# Minibinder mutants against a Prevotellaceae chorismate-binding protein

The target is a chorismate-binding protein from Prevotellaceae, or possibly one domain of it.

Target sequence: MCQFIETIRVENGLPFNLEAHLDRMRHTRAFFFNIAHPISRADIMPFVTPMDGIAKLRFLYDGTDIYEPTCTPYTPRQVHTLKAVESNSVEYGFKHSDRHALNQLLSLRGKCDDVLIVKNGHVTDTSFTNVAFFDGCQWVTPDTPLLAGTRRQHLLDTGKIEARPIAIENLSRYTHVAMFNAMIDLGEIVLPIEHVVL

Starting binder sequence: SLREEILRFLLKLLDRLKDPATLEAFILWVEYAPGAELHPELADRIIAIAEAINRGEGREANKAELAALLREFDAQ

Computed backbone of the complex, before any changes:
């Protein structure tokens, strides 16, 4: 029986980008459990904590229910270096609660803080974020993410990033890499490209 | 409890209701609170006073009235 993770940023008591999270849950539930009935804000609100600042709402779910909800103050992550690692077999197209494959890749980071995962010669994701690369004019995100994150889609929809193929051999054409996910906006974690260790 | 957490949160927001995001959070949590189904007229009155404060029509007496209404709302 498979379960999935949802992580939702809550700012001053307000869930951020909630409709995109609900859409992802509906898509996942339709695909794995053949469930078409809607999931709504009312299903999520019991788990939101009314507090100032930024909170991380995280839970597991399946076709039946929501499990193990937490909504706690968010502690920012610090990432300064990435180790490029190759895996042509890794799959994480849905946000499975089983993260074994990602954790195995993360274990290859050596002295770096995280990994930059390369699949079939092309950049994908880190262990917990999507990425974008600055070309001197704009932020370009791989058109080959492992997981199509809700923040990634939001940034595409608002014109903040543009999707393109990014071959690992061409990384030196970019000046910076940004990491982002539901909790981390574009610009919060930005590294010089030389901090990606090949 | 969630009821008590909602009350504490709403009371903290009273001094910041001029900020639009704060008003949005305030309205969300008033409408979500258990009292809103039981006492919709009280919820509407609470929201109306908060909106007046947001528009700059509020006075210090309005904030005191709002705090009292929130406590009455929670007690239901």
């Amino acid at each position: 029986m498979c379960q999935f993770i949802e992580t939702i940023r809550v700012e001053n008591g307000l869930p951020f980008n909630l409709e995109a999270h609900l859409d992802r849950m509906r898509h996942t539930r339709a695909f794995f459990f053949n469930i078409a009935h809607p999931i709504s804000r009312a299903d999520i609100m019991p788990f939101v904590t009314p507090m100032d600042g930024i909170a991380k709402l995280r839970f597991l779910y399946d076709g039946t229910d929501i499990y193990e909800p937490t909504c706690t103050p968010y502690t920012p992550r610090q990432v300064h270096t990435l180790k490029a690692v190759e895996s042509n077999s890794v799959e994480y197209g849905f946000k499975h609660s089983d993260r074994h494959a990602l954790n195995q890749l993360l274990s290859l980071r050596g002295k770096c803080d995280d990994v930059l995962i390369v699949k079939n010669g092309h950049v994908t994701d880190t262990s917990f974020t999507n990425v974008a690369f600055f070309d001197g004019c704009q932020w370009v995100t791989p058109d080959t993410p492992l997981l199509a994150g809700t923040r990634r889609q939001h940034l595409l929809d608002t014109g903040k990033i543009e999707a393109r193929p990014i071959a690992i051999e061409n990384l030196s054409r970019y000046t910076h890499v940004a990491m982002f996910n539901a909790m981390i906006d574009l610009g919060e974690i930005v590294l010089p490209i030389e901090h990606v260790v090949l | 409890s969630l009821r008590e957490e909602i009350l504490r949160f709403l009371l903290k927001l009273l001094d910041r209701l001029k900020d639009p995001a704060t008003l949005e959070a305030f309205i969300l949590w008033v409408e979500y609170a258990p009292g809103a189904e039981l006492h919709p007229e009280l919820a509407d009155r609470i929201i109306a006073i908060a909106e007046a404060i947001n528009r700059g029509e509020g006075r210090e007496a309005n904030k005191a009235e709002l705090a009292a209404l929130l406590r009455e709302f929670d007690a239901q």

Nothing here comes from a binding experiment: all structures and outcomes are predictions.

1. I6N, in helix 1 of the binder, is predicted to be damaging relative to the starting design, which serves as the reference until a mutant improves on it. I6 only grazes target P50, and the asparagine mutant cannot be placed reliably on the target. Isoleucine suits both a proline ring and a helix better than a short polar amide does, so either property may account for the loss. I6 is kept.

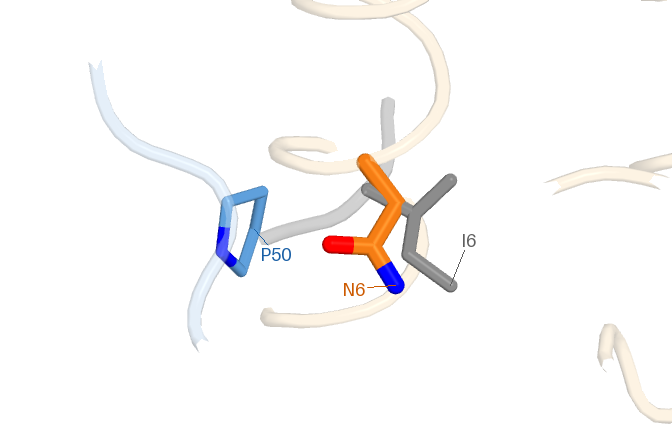
I6N beside target P50, with the old side chain in gray, the new one in orange and the target in blue. Here and below, any dashes link polar atoms that lie close in one sampled model; the text follows the consensus of the predictions, so the two can differ.

2. With F9Y, also in helix 1, predicted affinity decreases. In the reference, F9 rests against the target loop residues N12, G13, P50 and M51, whereas the mutant has no dependable bound model. Tyrosine adds only a hydroxyl, which suggests that this site lacks either the room or a hydrogen-bonding partner for a polar tip on the ring. The mutation is dropped.

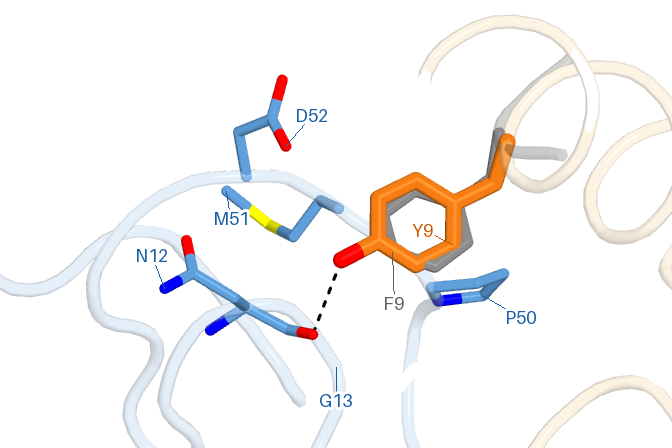
F9Y with target N12, G13, P50, M51 and D52.

3. E5Q is predicted to be tolerated, ranking about level with the reference. The helix 1 glutamate makes only glancing contact with target T49 and P50, and glutamine does the same. Removing the charge while keeping the length seems to matter little when the side chain is so loosely engaged. The reference does not change.

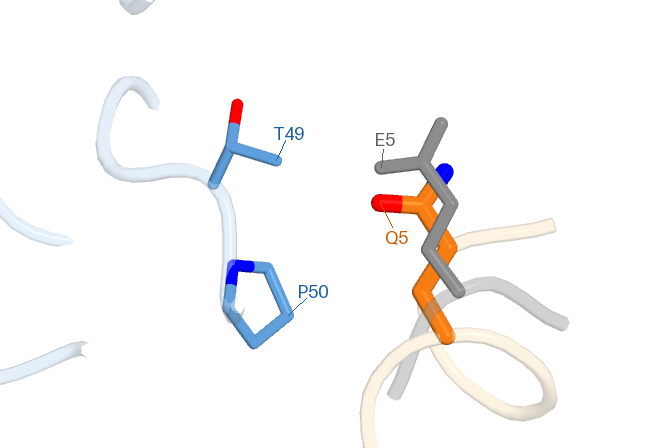
E5Q next to target T49 and P50.

4. The E5N mutant performs about as well as the reference in silico. Asparagine is neutral and shorter than the glutamate that skims target T49 and P50. Its own contacts cannot be read, because the mutant's position on the target is uncertain, so the level result says little about how well it fits. E5 stays.

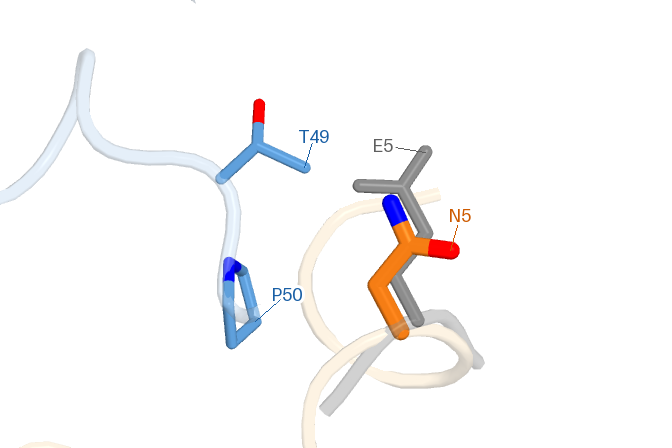
E5N next to target T49 and P50.

5. F9Q is expected to give a weaker binder. It exchanges the aromatic ring lying against target N12, G13, P50 and M51 for a flexible polar side chain, and no trustworthy arrangement of the complex emerges. Taken with F9Y, this suggests that these target loops prefer a flat, wholly nonpolar partner. F9 is retained.

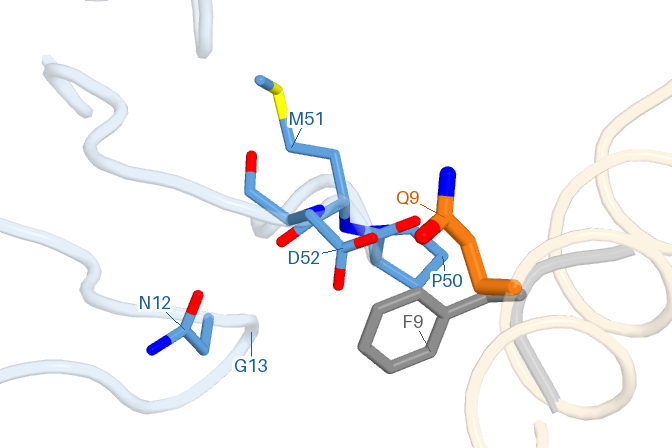
F9Q, with the mutant laid onto the earlier design's pose, among target N12, G13, P50, M51 and D52.

6. P34F leaves predicted affinity essentially unchanged. The position lies in a binder loop, where neither proline nor phenylalanine keeps up a contact with the target. A large hydrophobic group presumably adds nothing without a surface to bury itself against, and the mutation is not carried forward.

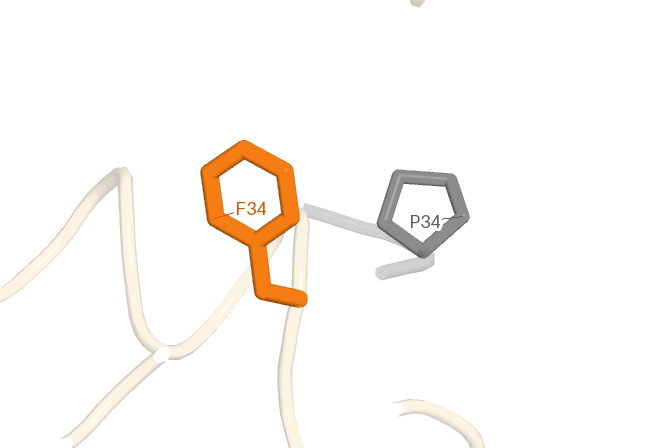
P34F, with the old binder laid onto the new pose and no target residue near enough to draw.

7. L2R outperforms the reference in silico by a wide margin. Near the start of helix 1, leucine merely brushes target P50, but arginine hydrogen-bonds to the backbone of target M45, P46 and V48. Here a target helix gives way to a loop, and such helix ends typically expose carbonyl oxygens and favor a nearby positive charge. The long side chain and its guanidinium group probably act as a cap. The L2R mutant becomes the reference.

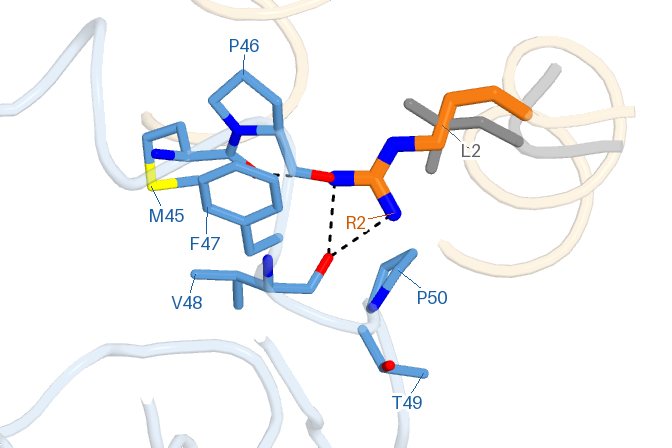
L2R with target M45, P46, F47, V48, T49 and P50.

8. Added to L2R, L13K is predicted to be tolerated, with no clear benefit. The helix 1 leucine has no persistent target contact, while lysine forms a salt bridge with target D52, and binder F9 picks up contact with target N12. These additions do not move the ranking, perhaps because an exposed salt bridge barely repays the cost of taking its charges out of water. The reference remains L2R alone.

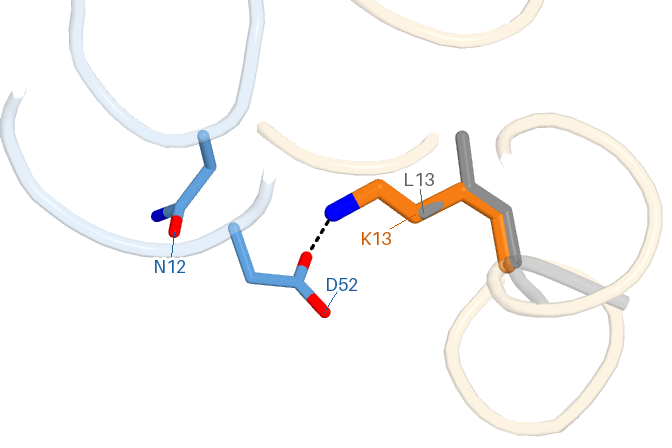
L13K with target N12 and D52.

9. L38E makes no appreciable difference to predicted affinity. This binder loop position does not engage the target consistently as either leucine or glutamate. As with P34F, a sharp change in chemistry away from the contact surface appears to go unnoticed, and it is not adopted.

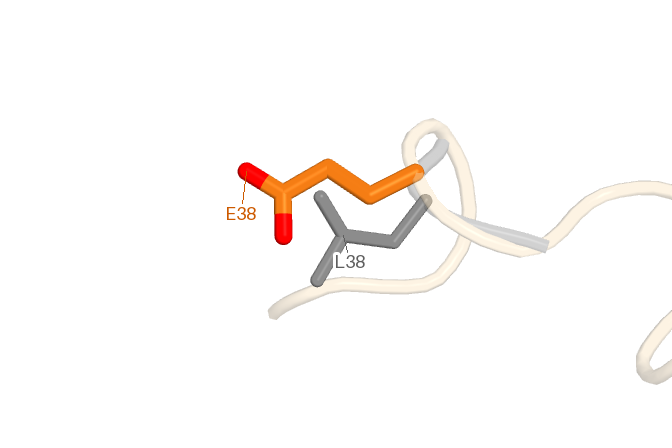
L38E, with no target residue close enough to be drawn.

10. A25L is predicted to be severely damaging. In the reference, this helix 2 alanine sits against target L14, and with leucine in its place the binder has no reliable placement. The likely cause is crowding: a methyl group lets the helix approach the target closely, while a larger branched chain could hold it off despite being hydrophobic. A25 is kept.

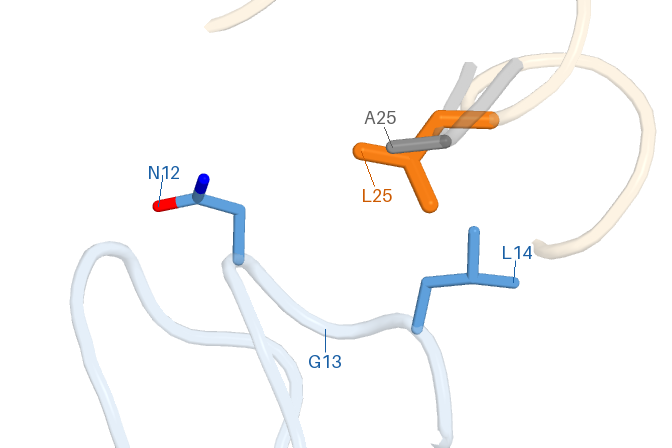
A25L with target N12, G13 and L14.

11. D74F is predicted to be advantageous. The position is in binder helix 4, and neither aspartate nor phenylalanine makes a lasting contact with the target, so the contacts do not explain the gain. An effect on the binder's own fold is possible but unproven. The mutation is carried forward, making L2R/D74F the reference.

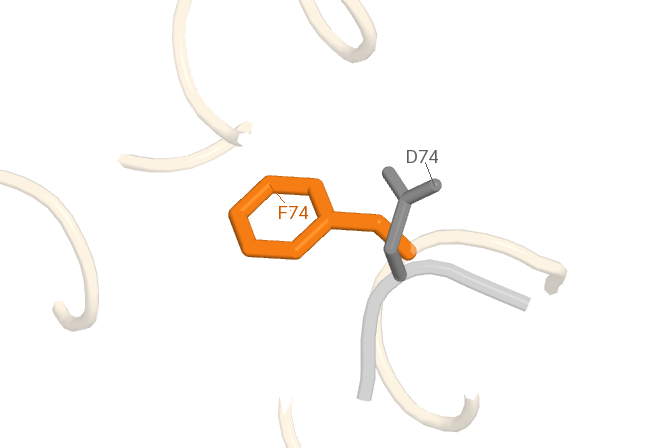
D74F, with no target residue within drawing range.

12. E5Q, now made in L2R/D74F, underperforms in silico. In this reference E5 lies against target P50, as does the glutamine that replaces it. The differences appear in helix 2: binder W29 loses target T49, binder Y32 trades target R41 and A42 for P46, and binder L28 gains target R41. A small shift in how the binder sits may be why a mutation tolerated in the starting design is costly here. E5 is retained.

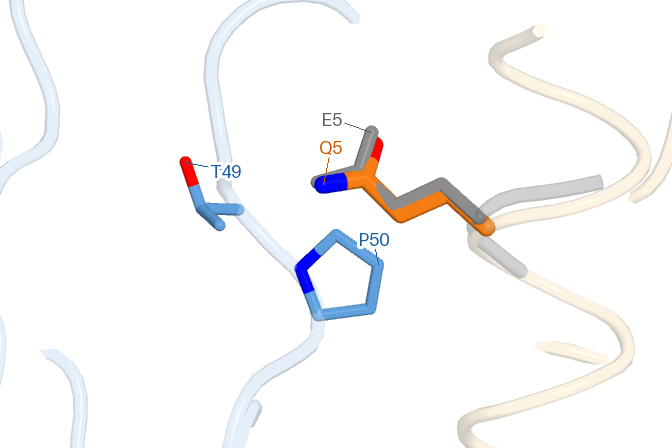
E5Q alongside target T49 and P50.

13. Predicted affinity decreases sharply with F9W. The reference phenylalanine contacts target G13, P50 and M51. Tryptophan keeps P50 and M51 and reaches target N12 and D52, but gives up G13, and binder W29 comes away from target T49. The larger ring probably cannot settle into the same space. With tyrosine and glutamine also unfavorable, the site seems selective for both size and nonpolar character, and F9 stays.

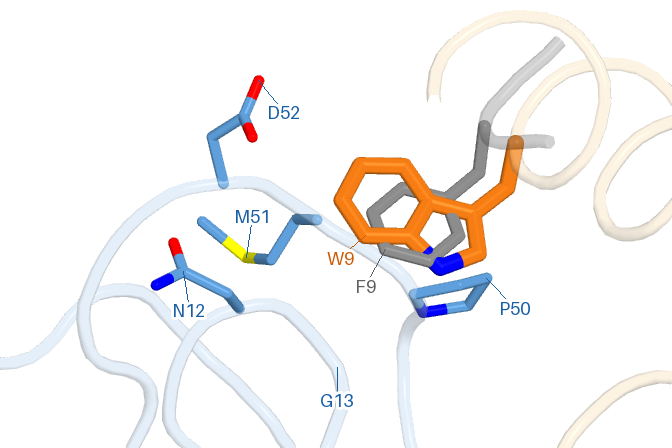
F9W among target N12, G13, P50, M51 and D52.

14. The E24D mutant is expected to be a weaker binder. Both glutamate and aspartate at this helix 2 position lean on target L14, so the contacts offer no clear explanation. Since the charge is the same, the missing methylene may matter, either by covering less of the leucine or because aspartate is less suited to a helix. The mutation is discarded.

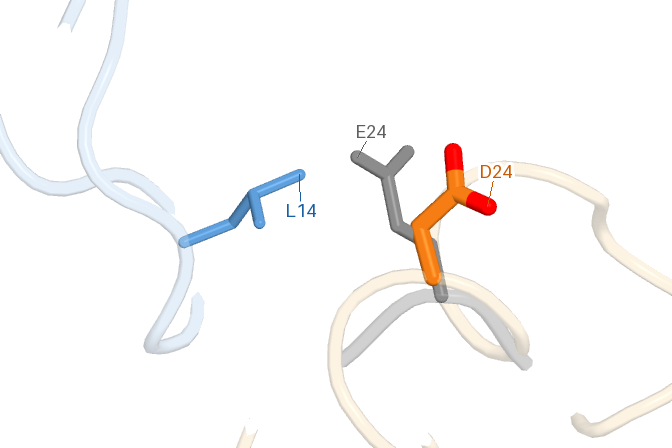
E24D beside target L14.

15. When L13K is made in L2R/D74F, predicted affinity increases. Where leucine has no sustained contact, lysine again forms a salt bridge with target D52 and this time also hydrogen-bonds to the backbone of target N12. Along the same helix, binder I6 takes over from E5 against target P50. The backbone bond, absent in mutant 8, may be what makes lysine worthwhile, although it is unclear how D74F would bring that about. L2R/L13K/D74F becomes the reference.

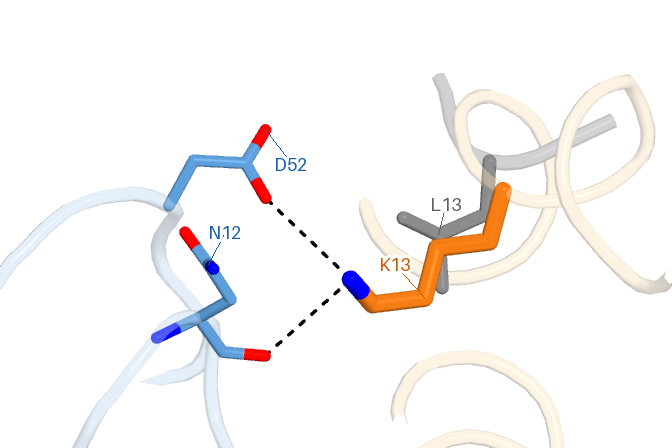
L13K alongside target N12 and D52.

16. L28A underperforms heavily in silico. The helix 2 leucine covers target P15 and M45, whereas alanine only just reaches target L14. Helix 1 of the binder changes too: F9 loses target G13, K13 loses its bond to the target N12 backbone, and E5 replaces I6 against target P50. Leucine's bulk therefore seems both to bury a hydrophobic patch and to hold the binder in position for its other contacts. L28 is kept.

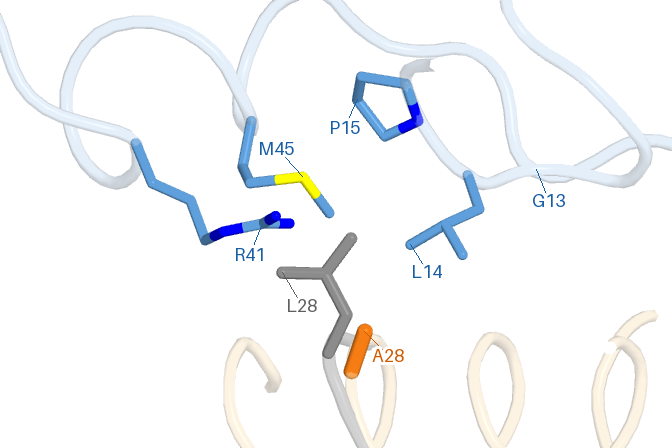
L28A with target G13, L14, P15, R41 and M45.

The best design overall is L2R/L13K/D74F. It is expected to be a far stronger binder than the starting design, and its interface is modelled with confidence.

Final binder sequence: SRREEILRFLLKKLDRLKDPATLEAFILWVEYAPGAELHPELADRIIAIAEAINRGEGREANKAELAALLREFFAQ

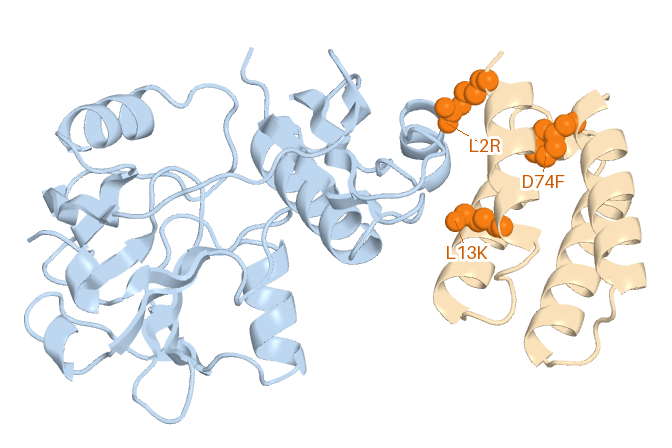
The whole final complex, with the target in pale blue, the binder in pale orange and the side chains that differ from the start as orange spheres.

Against this target, the predictions favor a closely fitted nonpolar center with positively charged side chains at its edges. On binder helix 1, the largest gain comes from arginine at position 2, which donates hydrogen bonds to the backbone of target M45, P46 and V48. At the other end, binder K13 and the loop residue R16 pair with target D52, though lysine shows a benefit only in the design where it also reaches the target N12 backbone. Between these anchors, the models prefer isoleucine at position 6, against target P50, and phenylalanine at position 9, against target N12, G13, P50 and M51.

On binder helix 2, the predictions favor glutamate over aspartate at position 24 and a small side chain at 25, both near target L14, together with a bulky aliphatic residue at 28 over target P15 and M45. Binder W29 hydrogen-bonds to the target G13 backbone and lies across target M45, V48, T49 and P50, while binder Y32 covers target R41, A42 and M45. The case for these aromatics, as for R16, rests on modelled contacts alone, since none of them is varied. Away from the interface, binder F74 is favored for reasons the contacts do not reveal, and the loop mutations P34F and L38E make no clear difference.

The predictions argue against enlarging or adding polarity to binder F9, adding bulk at A25, shortening E24 or L28, and placing asparagine at position 6. E5 is also best left alone, since glutamine is neutral in one background and damaging in another. That pattern, like the two outcomes of L13K, suggests that a mutation at the rim of this interface needs judging again whenever the rest of the binder changes.